The target is VspR, a transcriptional regulator from Alteromonadales; the sequence here may be just one domain of it. Its binding site is a patch of helices and loops near the start of the chain.

Target sequence: MKIDSLLKQIICMKNINRFSVTEIRTAYLALMCDEELDSQKVRQFIYDDLHKLVKQGWLIKKTASNGKESRFTKTEVFDPAIIAEEIKQSVKEPNRKLSETIKSLYSDLSMLNADLLQCMGALDSFLNLKQQHPELSDEFKEFIHSTKEQKHILKGKIAATEEILKKLKEKK

Starting minibinder, 66 residues: SSEEERKVRRFVERALPEARRKLGDGGRRALLLFVLEQASEEFPDPEGTRLAMYFVAILQQRLRSQ

Computed backbone of the complex, before any changes:
């Protein structure tokens, strides 16, 4: 039996009970706002998935006396630990790839910041050595120039990496 | 309704900063999921489901305006 992984995640939350398809769709669309999903198609598969759980005895469908709204109540068979374990497995496929990319970019950012600090330390050392050894001024001048250029390159790489991270985190 | 809206706003004001600290620079979906789970734990059944829908709507509005 296959149930949408995000739907499972929503209904397994504590105190989420006696829910309607419309309420679940509202949360689903908000969580998936970047995907621009079709509201009617989302309602349809939520409806279908909730009825699978009713068939398995995990939910009871109760229709209001006016016949306009059905609500789903968790039964004693409903076990969030079993569903949560399956959710952990399902999340590994698409969101795992994005999460691993974000972790890699944070690692890159950490390395770039360390390189920048080393670069700034080298620059400070070359400036001091130039002052101490005027006879080698031309040699230190070239090192200082090269180190300043590298500092600007590292700052550019850091800024680009931070911009990419900002964009990827807005998707999540 | 008006009292529920105040409860929701107070909860969001408390929960959003903590969620940002715990998730760091995590994505919008992770932030919304975290706060939705916190809301479901804060408010007992049967109110939890209805209040969670308000929380998601308010959070989406705040994140859209940033």
């Amino acid at each position: 039996m296959k149930i949408d992984s995000l739907l499972k995640q929503i209904i397994c939350m504590k105190n989420i009970n006696r829910f309607s398809v419309t309420e679940i769709r509202t949360a689903y669309l908000a969580l998936m706002c970047d995907e621009e999903l079709d509201s009617q198609k989302v309602r349809q598969f939520i409806y279908d998935d909730l009825h699978k759980l009713v068939k398995q005895g995990w939910l009871i469908k109760k229709t209001a006396s006016n016949g306009k709204e059905s609500r789903f109540t968790k039964t004693e068979v409903f076990d969030p630990a079993i569903i949560a374990e399956e959710i952990k497995q399902s999340v590994k496929e698409p969101n795992r790839k994005l999460s691993e990319t974000i972790k890699s970019l944070y690692s890159d950012l950490s390395m770039l910041n360390a390189d920048l600090l080393q670069c700034m330390g080298a620059l400070d050392s070359f400036l001091n050595l130039k002052q101490q050894h005027p006879e080698l001024s031309d040699e230190f001048k070239e090192f200082i120039h090269s180190t300043k250029e590298q500092k600007h390159i590292l700052k550019g790489k850091i800024a680009a990496t931070e911009e990419i991270l900002k964009k990827l985190k807005e998707k999540k | 309704s008006s009292e529920e809206e105040r409860k929701v706003r107070r909860f969001v004001e408390r929960a959003l900063p903590e969620a940002r600290r715990k998730l760091g620079d995590g994505g919008r979906r992770a932030l919304l999921l975290f706060v939705l789970e916190q809301a479901s734990e804060e408010f007992p059944d049967p109110e939890g489901t209805r209040l969670a829908m308000y929380f998601v709507a308010i959070l989406q509005q705040r994140l859209r305006s940033q």

The site includes the target's nonpolar Met13, Ile16, Ala27, Ala30 and Leu31, along with polar Asn15 and acidic Glu23 and Asp34. The binder faces it with its second and third helices. Nothing here is measured in a lab: structures and outcomes are all computed predictions. Each variant is built on, and compared with, the best design so far, called the reference.

Q: Alanine 52, in the binder's third helix, only grazes target Ile16. Does mutating it to glycine tend to improve or spoil predicted binding?

A: It tends to spoil it. The variant has no reliable modelled placement on the target. Glycine's flexibility may weaken the helix.

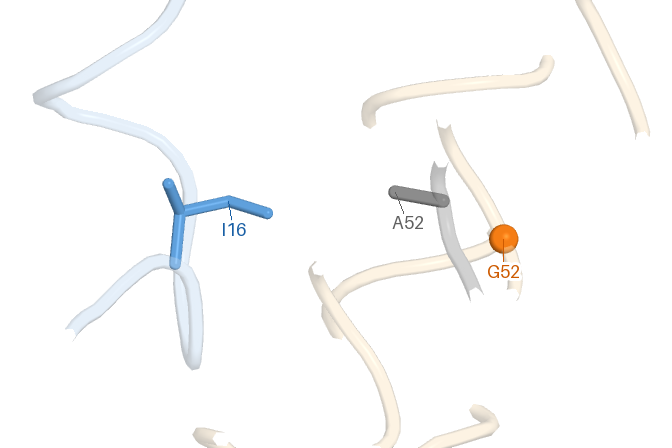
Alanine 52 to glycine beside target Ile16, with the old side chain gray, the new one orange and target residues blue. These views use one predicted model apiece and draw its polar contacts as dashes; some don't hold up in repeat predictions, and the text doesn't count them.

Q: Leucine 36, in the binder's second helix, rests against target Met13. Which way does predicted binding move with leucine 36 to tyrosine?

A: Downward, and the complex can no longer be modelled with confidence. A bulky ring with a polar hydroxyl may fit this nonpolar spot poorly.

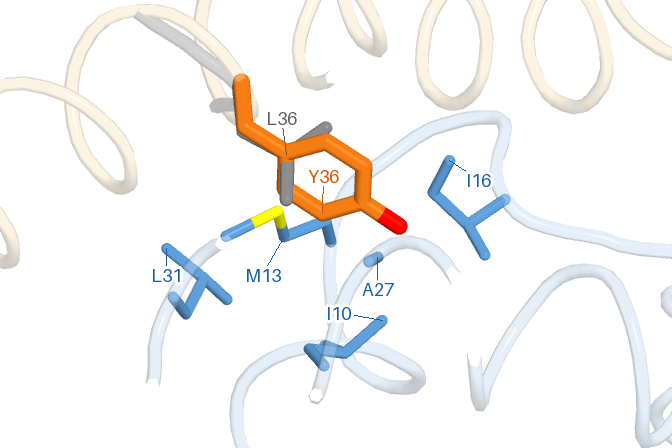
Leucine 36 to tyrosine among target Ile10, Met13, Ile16, Ala27 and Leu31.

Q: What do glycine 27 to asparagine and methionine 53 to isoleucine do to predicted affinity? The glycine lies in a loop without steady target contact; the methionine, in the third helix, meets target Glu23 and Ala27.

A: They raise it greatly, and this variant becomes the reference. Ile53 sits against target Thr26 and Ala27, while Asn27 makes no steady contact. Binder Leu32, Ser40 and Thr49 each lose an interaction. A compact, branched side chain may suit the target's helix better than flexible methionine, though neither mutation is tested alone.

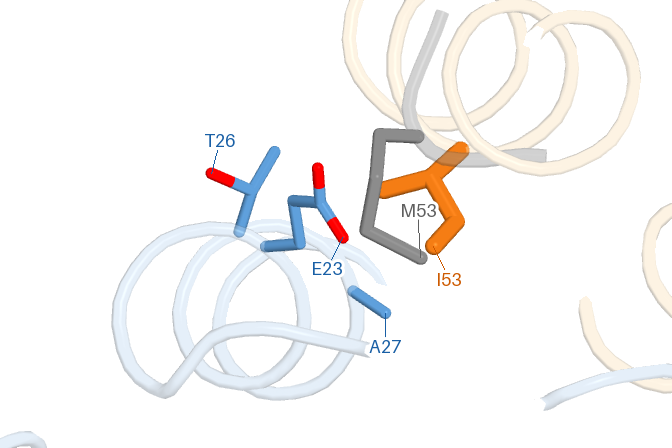
Methionine 53 to isoleucine beside target Glu23, Thr26 and Ala27.

Q: Binder Asn27 has no steady partner, and Ile53 contacts target Thr26 and Ala27. Does asparagine 27 to methionine with isoleucine 53 to leucine enhance predicted affinity over the reference?

A: No, it is greatly diminished, and no dependable bound arrangement emerges. Side-chain shape at position 53 may matter, since leucine is about as nonpolar as isoleucine, but the loop mutation could also be responsible.

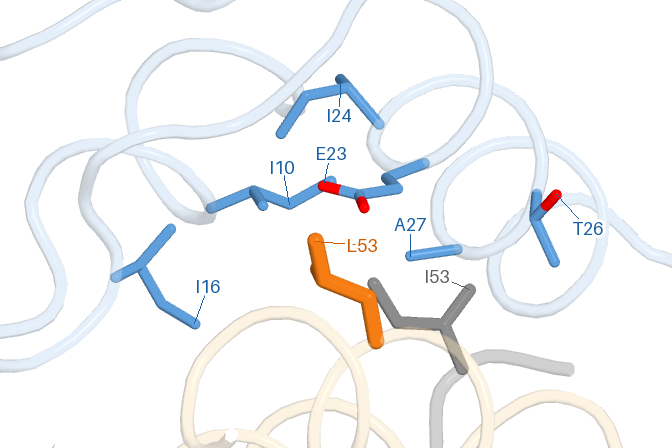
Isoleucine 53 to leucine, with target residues including Glu23, Ile24, Thr26 and Ala27.

Q: In the binder's second helix, Arg29 lies against target Leu31 and hydrogen-bonds to its backbone, while Glu37 touches target Met13. Do arginine 29 to leucine and glutamate 37 to tryptophan improve or spoil modelled binding?

A: They spoil it badly, leaving the binder's placement uncertain. Leucine's side chain cannot make that hydrogen bond, and tryptophan may crowd Met13; either could contribute.

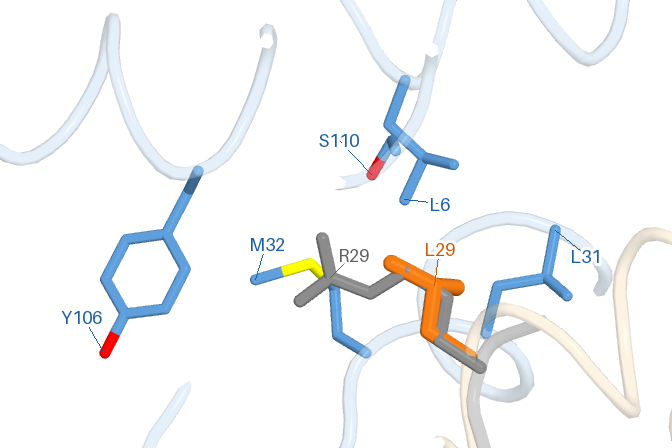
Arginine 29 to leucine, with target residues including Leu6, Leu31 and Met32.

Q: In the binder's third helix, Gln60 contacts target Ala30, and Arg64 has no steady partner. In which direction do glutamine 60 to phenylalanine and arginine 64 to proline move predicted binding?

A: Steeply downward, with no trustworthy model of the complex. Proline may disrupt the end of the helix, and phenylalanine may be too large beside Ala30.

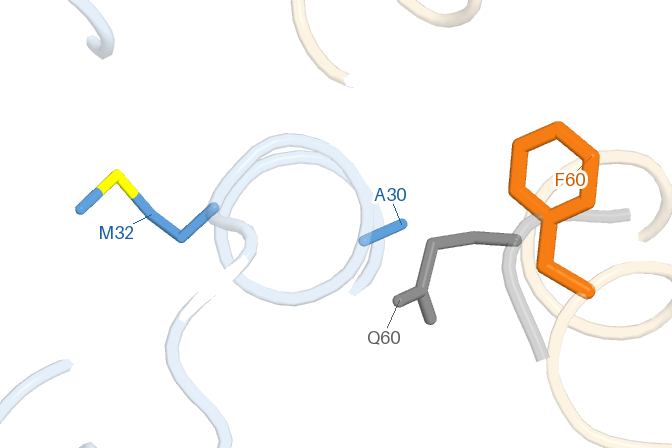
Glutamine 60 to phenylalanine near target Ala30 and Met32.

Q: Binder Glu37 leans on target Met13, and Ala57, in the third helix, brushes target Thr26 and Ala30. What do glutamate 37 to methionine and alanine 57 to valine do to computed affinity?

A: They lower it. Met37 still meets target Met13, and Val57 brushes the same residues as the alanine, so the contacts do not explain the decline.

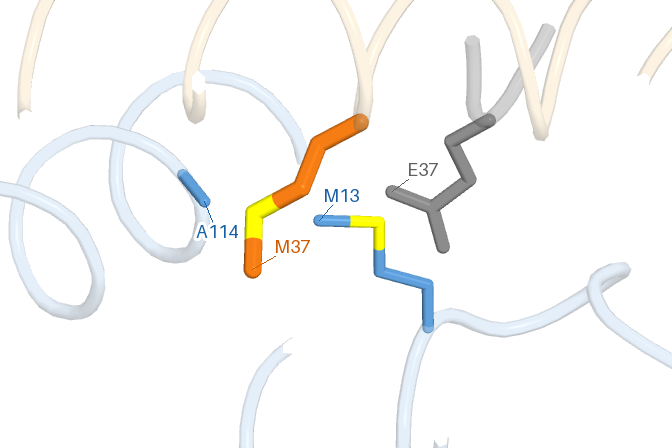
Glutamate 37 to methionine near target Met13 and Ala114.

Q: Phe34, in the binder's second helix, makes no lasting target contact. Does phenylalanine 34 to glutamate enhance predicted affinity?

A: No, it is comparable, and the reference stays. Glu34 also lacks a steady partner, but the binder shifts: its Ser40 reaches target Asn15 and Ile16, and its Thr49 hydrogen-bonds to the backbone of target Asn17. Extra contacts need not mean a better design.

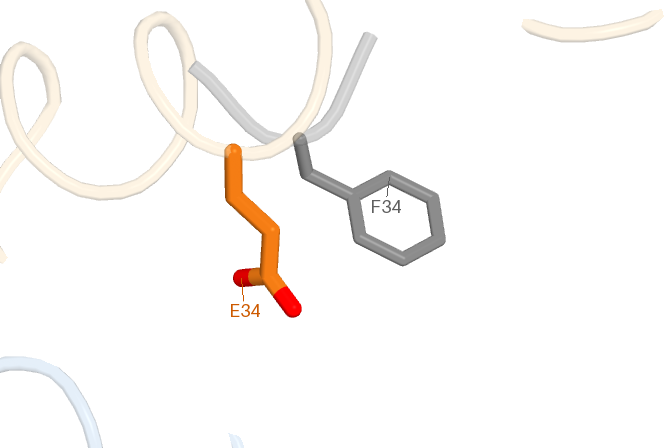
Phenylalanine 34 to glutamate, with no target residue near enough to draw.

Q: Thr49, in the binder's third helix, rests on target Ile16. Does threonine 49 to isoleucine tend to improve or spoil predicted binding?

A: It improves it greatly, and this variant becomes the reference. Ile49 contacts target Asn15 as well as Ile16, and binder Ile53 now reaches target Glu23. Isoleucine keeps threonine's branched shape but replaces the hydroxyl with a larger nonpolar group, which probably fits better against Ile16.

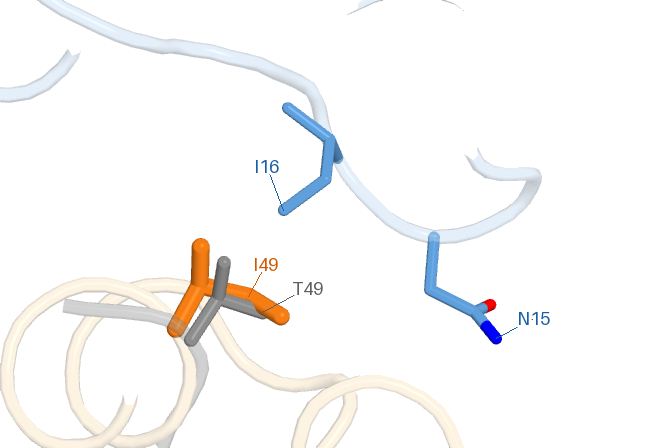
Threonine 49 to isoleucine beside target Asn15 and Ile16.

Q: In this reference, binder Arg64 forms a salt bridge with target Asp34; Lys22, in the binder's first helix, has no steady target contact. Which way do lysine 22 to arginine and arginine 64 to glutamine move modelled binding?

A: Downward. Arg22 finds no partner, and Gln64 only skims target Cys33. Losing the charge pair is a plausible cause, though it is not isolated. New contacts from binder Leu33 to target Leu6, and from binder Ser40 to target Asn15, apparently do not compensate.

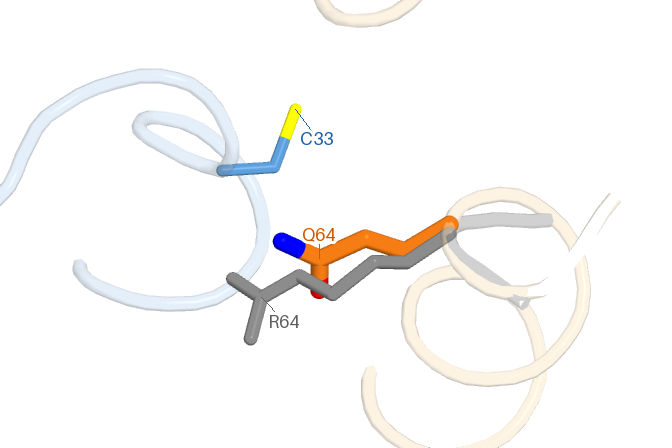
Arginine 64 to glutamine near target Cys33.

Q: Binder Glu37 lies against target Met13. What does glutamate 37 to glutamine do to predicted affinity?

A: It lowers it. Gln37 keeps that contact, and binder Ser40 gains a backbone hydrogen bond to target Asn15, so the contacts offer no explanation. The negative charge may matter, since the variants with methionine or tryptophan here also fare worse.

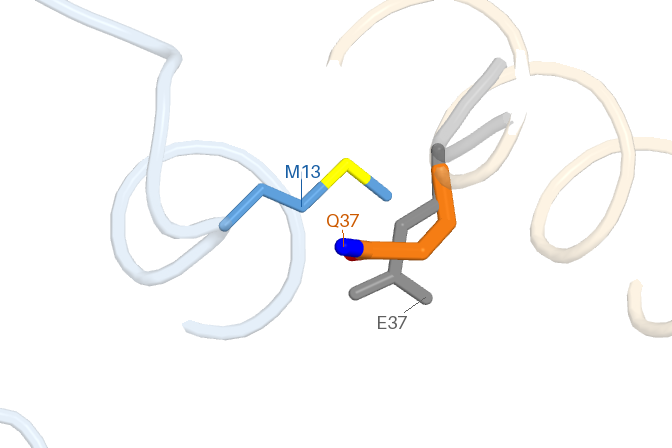
Glutamate 37 to glutamine beside target Met13.

Q: Arg28, in the binder's second helix, touches target Cys33 and forms a salt bridge with Asp34; binder Ile53 contacts target Glu23, Thr26 and Ala27. Does arginine 28 to glycine with isoleucine 53 to leucine enhance expected affinity?

A: No, it is much diminished. Gly28 holds no steady contact, and Leu53 meets target Glu23 and Ile24. The binder shifts, parting its Pro44 from target Asn15 and its Gln60 from target Ala30. Both the missing salt bridge and the altered branching could contribute.

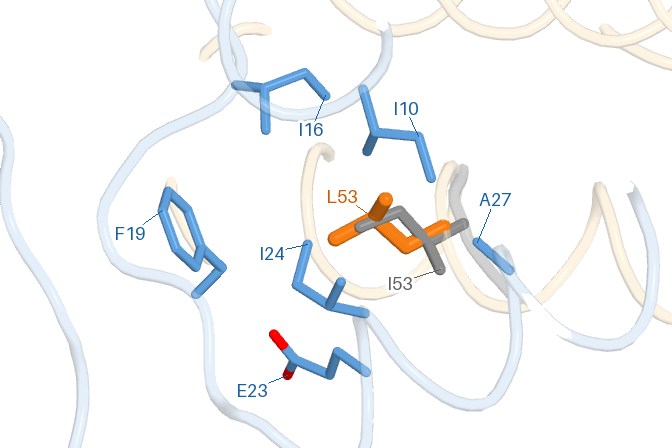
Isoleucine 53 to leucine, with target residues including Phe19, Glu23, Ile24 and Ala27.

Q: In the binder's second helix, Ala30 has no steady target contact, while Leu33 nestles against target Gln9 and Leu31. In which direction do alanine 30 to glycine and leucine 33 to phenylalanine take predicted binding?

A: Downward. Gly30 remains without a partner. Phe33 keeps leucine's contacts and adds target Met13, but binder Arg28 loses its salt bridge to target Asp34. The larger ring or a glycine-loosened helix may disturb that pairing.

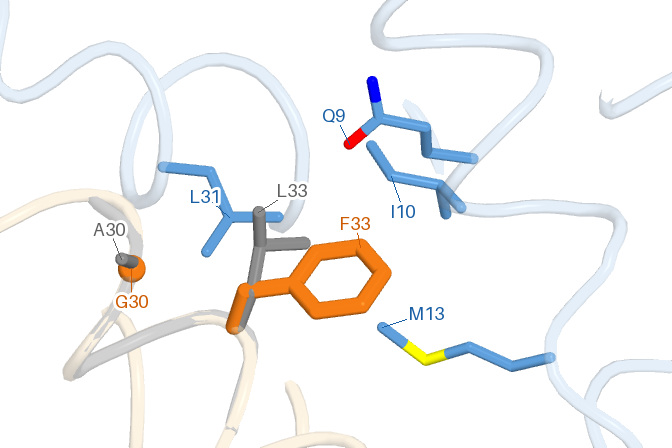
Leucine 33 to phenylalanine and alanine 30 to glycine, with target Gln9, Ile10, Met13 and Leu31.

Q: Binder Phe34 lacks a steady partner, and Pro44, in a binder loop, sits against target Asn15. What do phenylalanine 34 to glutamate and proline 44 to serine do to computed affinity?

A: They lower it. Glu34 stays unengaged, Ser44 hardly reaches Asn15, and binder Ile53 loses target Glu23, although binder Arg29 and Ser40 gain contacts. Because Glu34 alone is neutral in an earlier reference, suspicion falls on losing proline's rigid ring.

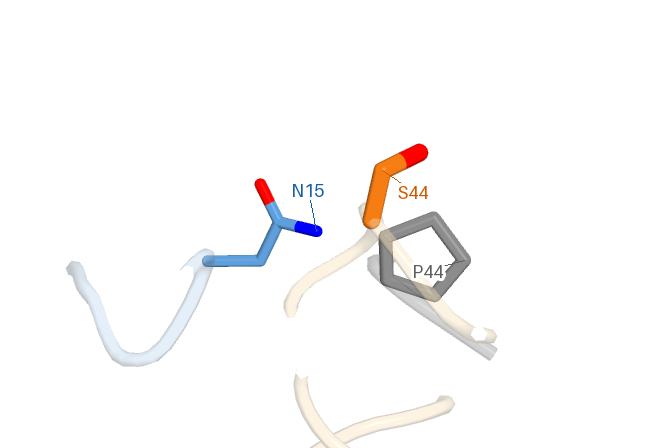
Proline 44 to serine beside target Asn15.

Q: Binder Ile49 contacts target Asn15 and Ile16; binder Gln60 touches target Ala30 and Cys33, hydrogen-bonding to the latter's backbone. Does isoleucine 49 to valine with glutamine 60 to isoleucine enhance predicted affinity?

A: No, it falls sharply, and the binder cannot be placed reliably. Valine may be too short to fill isoleucine's space, or a branched residue may fit poorly at position 60.

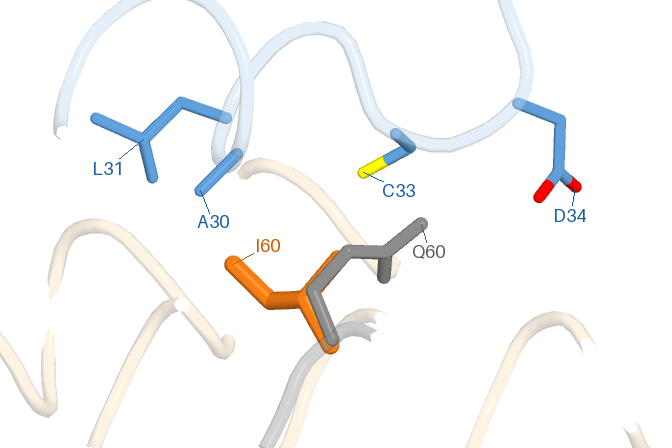
Glutamine 60 to isoleucine near target Ala30, Leu31, Cys33 and Asp34.

Q: Leu32, in the binder's second helix, lightly touches target Ala30, Leu31 and Cys33, and binder Arg64 pairs with target Asp34. Is predicted affinity enhanced by leucine 32 to isoleucine with arginine 64 to leucine?

A: No, it is greatly diminished, with no convincing bound arrangement. Leu64 cannot form a salt bridge, and Ile32 branches closer to the backbone, which may upset packing. Their effects cannot be separated.

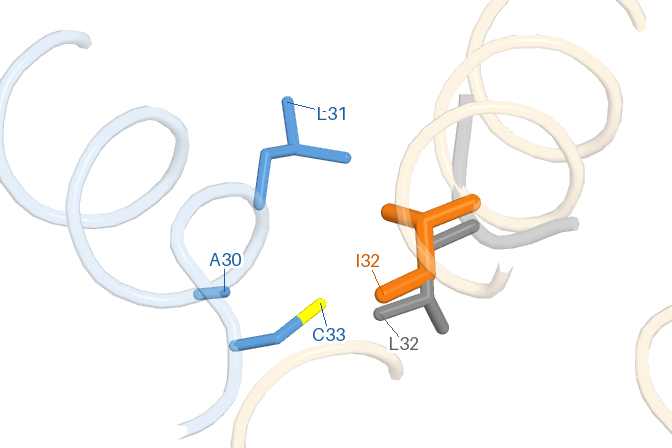
Leucine 32 to isoleucine near target Ala30, Leu31 and Cys33.

Q: Binder Gln60 contacts target Ala30 and Cys33, with a hydrogen bond to the Cys33 backbone. Does glutamine 60 to alanine tend to improve or spoil modelled binding?

A: It seems to do neither, so the reference stays. Ala60 touches both residues without the hydrogen bond. Binder Leu32 settles against target Leu31, and binder Arg64 gains a salt bridge to target Glu36. The hydrogen bond appears dispensable, or these gains offset its loss.

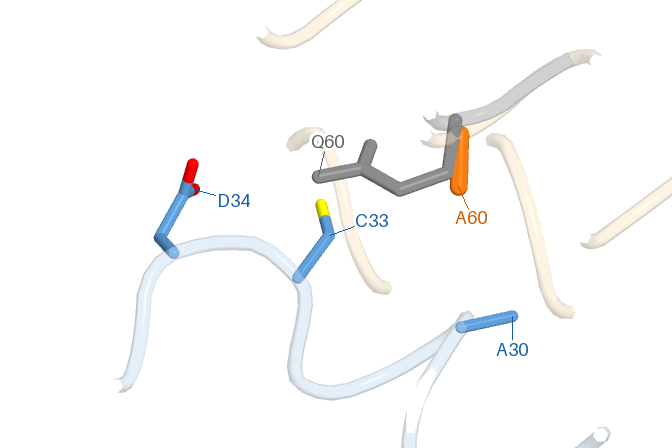
Glutamine 60 to alanine near target Ala30, Cys33 and Asp34.

Q: Binder Leu32 makes only glancing contact with target Ala30, Leu31 and Cys33. Which way does leucine 32 to histidine move predicted binding?

A: Far downward, and the binder's position becomes uncertain. Such light contacts hardly explain so large an effect. Leucine may support the binder's own helix packing, or a polar ring may be unwelcome beside this nonpolar patch.

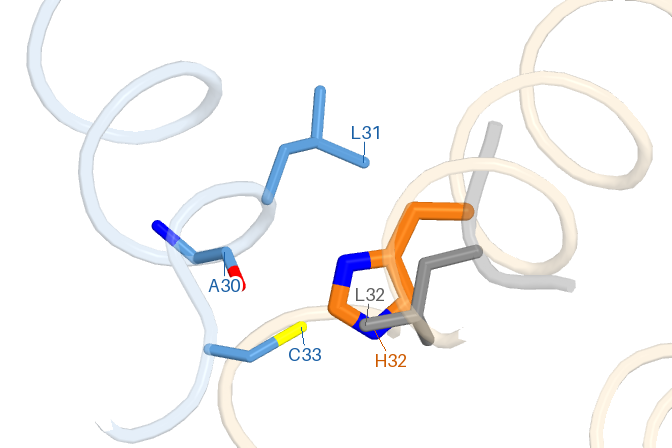
Leucine 32 to histidine near target Ala30, Leu31 and Cys33.

The best design overall carries glycine 27 to asparagine, threonine 49 to isoleucine and methionine 53 to isoleucine. Its predicted binding is far better than the starting design's, and its interface is modelled with confidence.

Final sequence: SSEEERKVRRFVERALPEARRKLGDGNRRALLLFVLEQASEEFPDPEGIRLAIYFVAILQQRLRSQ

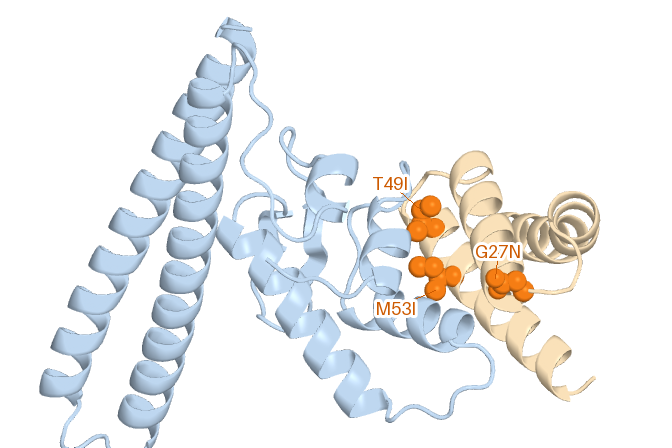
The whole final complex, with the target pale blue, the binder pale orange and side chains that differ from the start as orange spheres.

For this target, the predictions favor branched nonpolar side chains on the binder's third helix: isoleucine at 49 against target Asn15 and Ile16, and isoleucine at 53 against target Glu23, Thr26 and Ala27. The evidence is firmer for position 49, which is tested alone. On the second helix, they favor leucines at 32, 33 and 36, facing the patch around target Leu31 and Met13, and glutamate at 37.

Around this core, the predictions favor keeping binder Arg28 and Arg64 near target Asp34, binder Arg29 at the backbone of target Leu31, and binder Pro44 against target Asn15, though these preferences rest on paired mutations. Position 60 accepts glutamine or alanine. The clearest things to avoid are histidine at 32, tyrosine at 36, glutamine at 37 and glycine at 52; leucine at 53 is also suspect, as both variants carrying it fare far worse.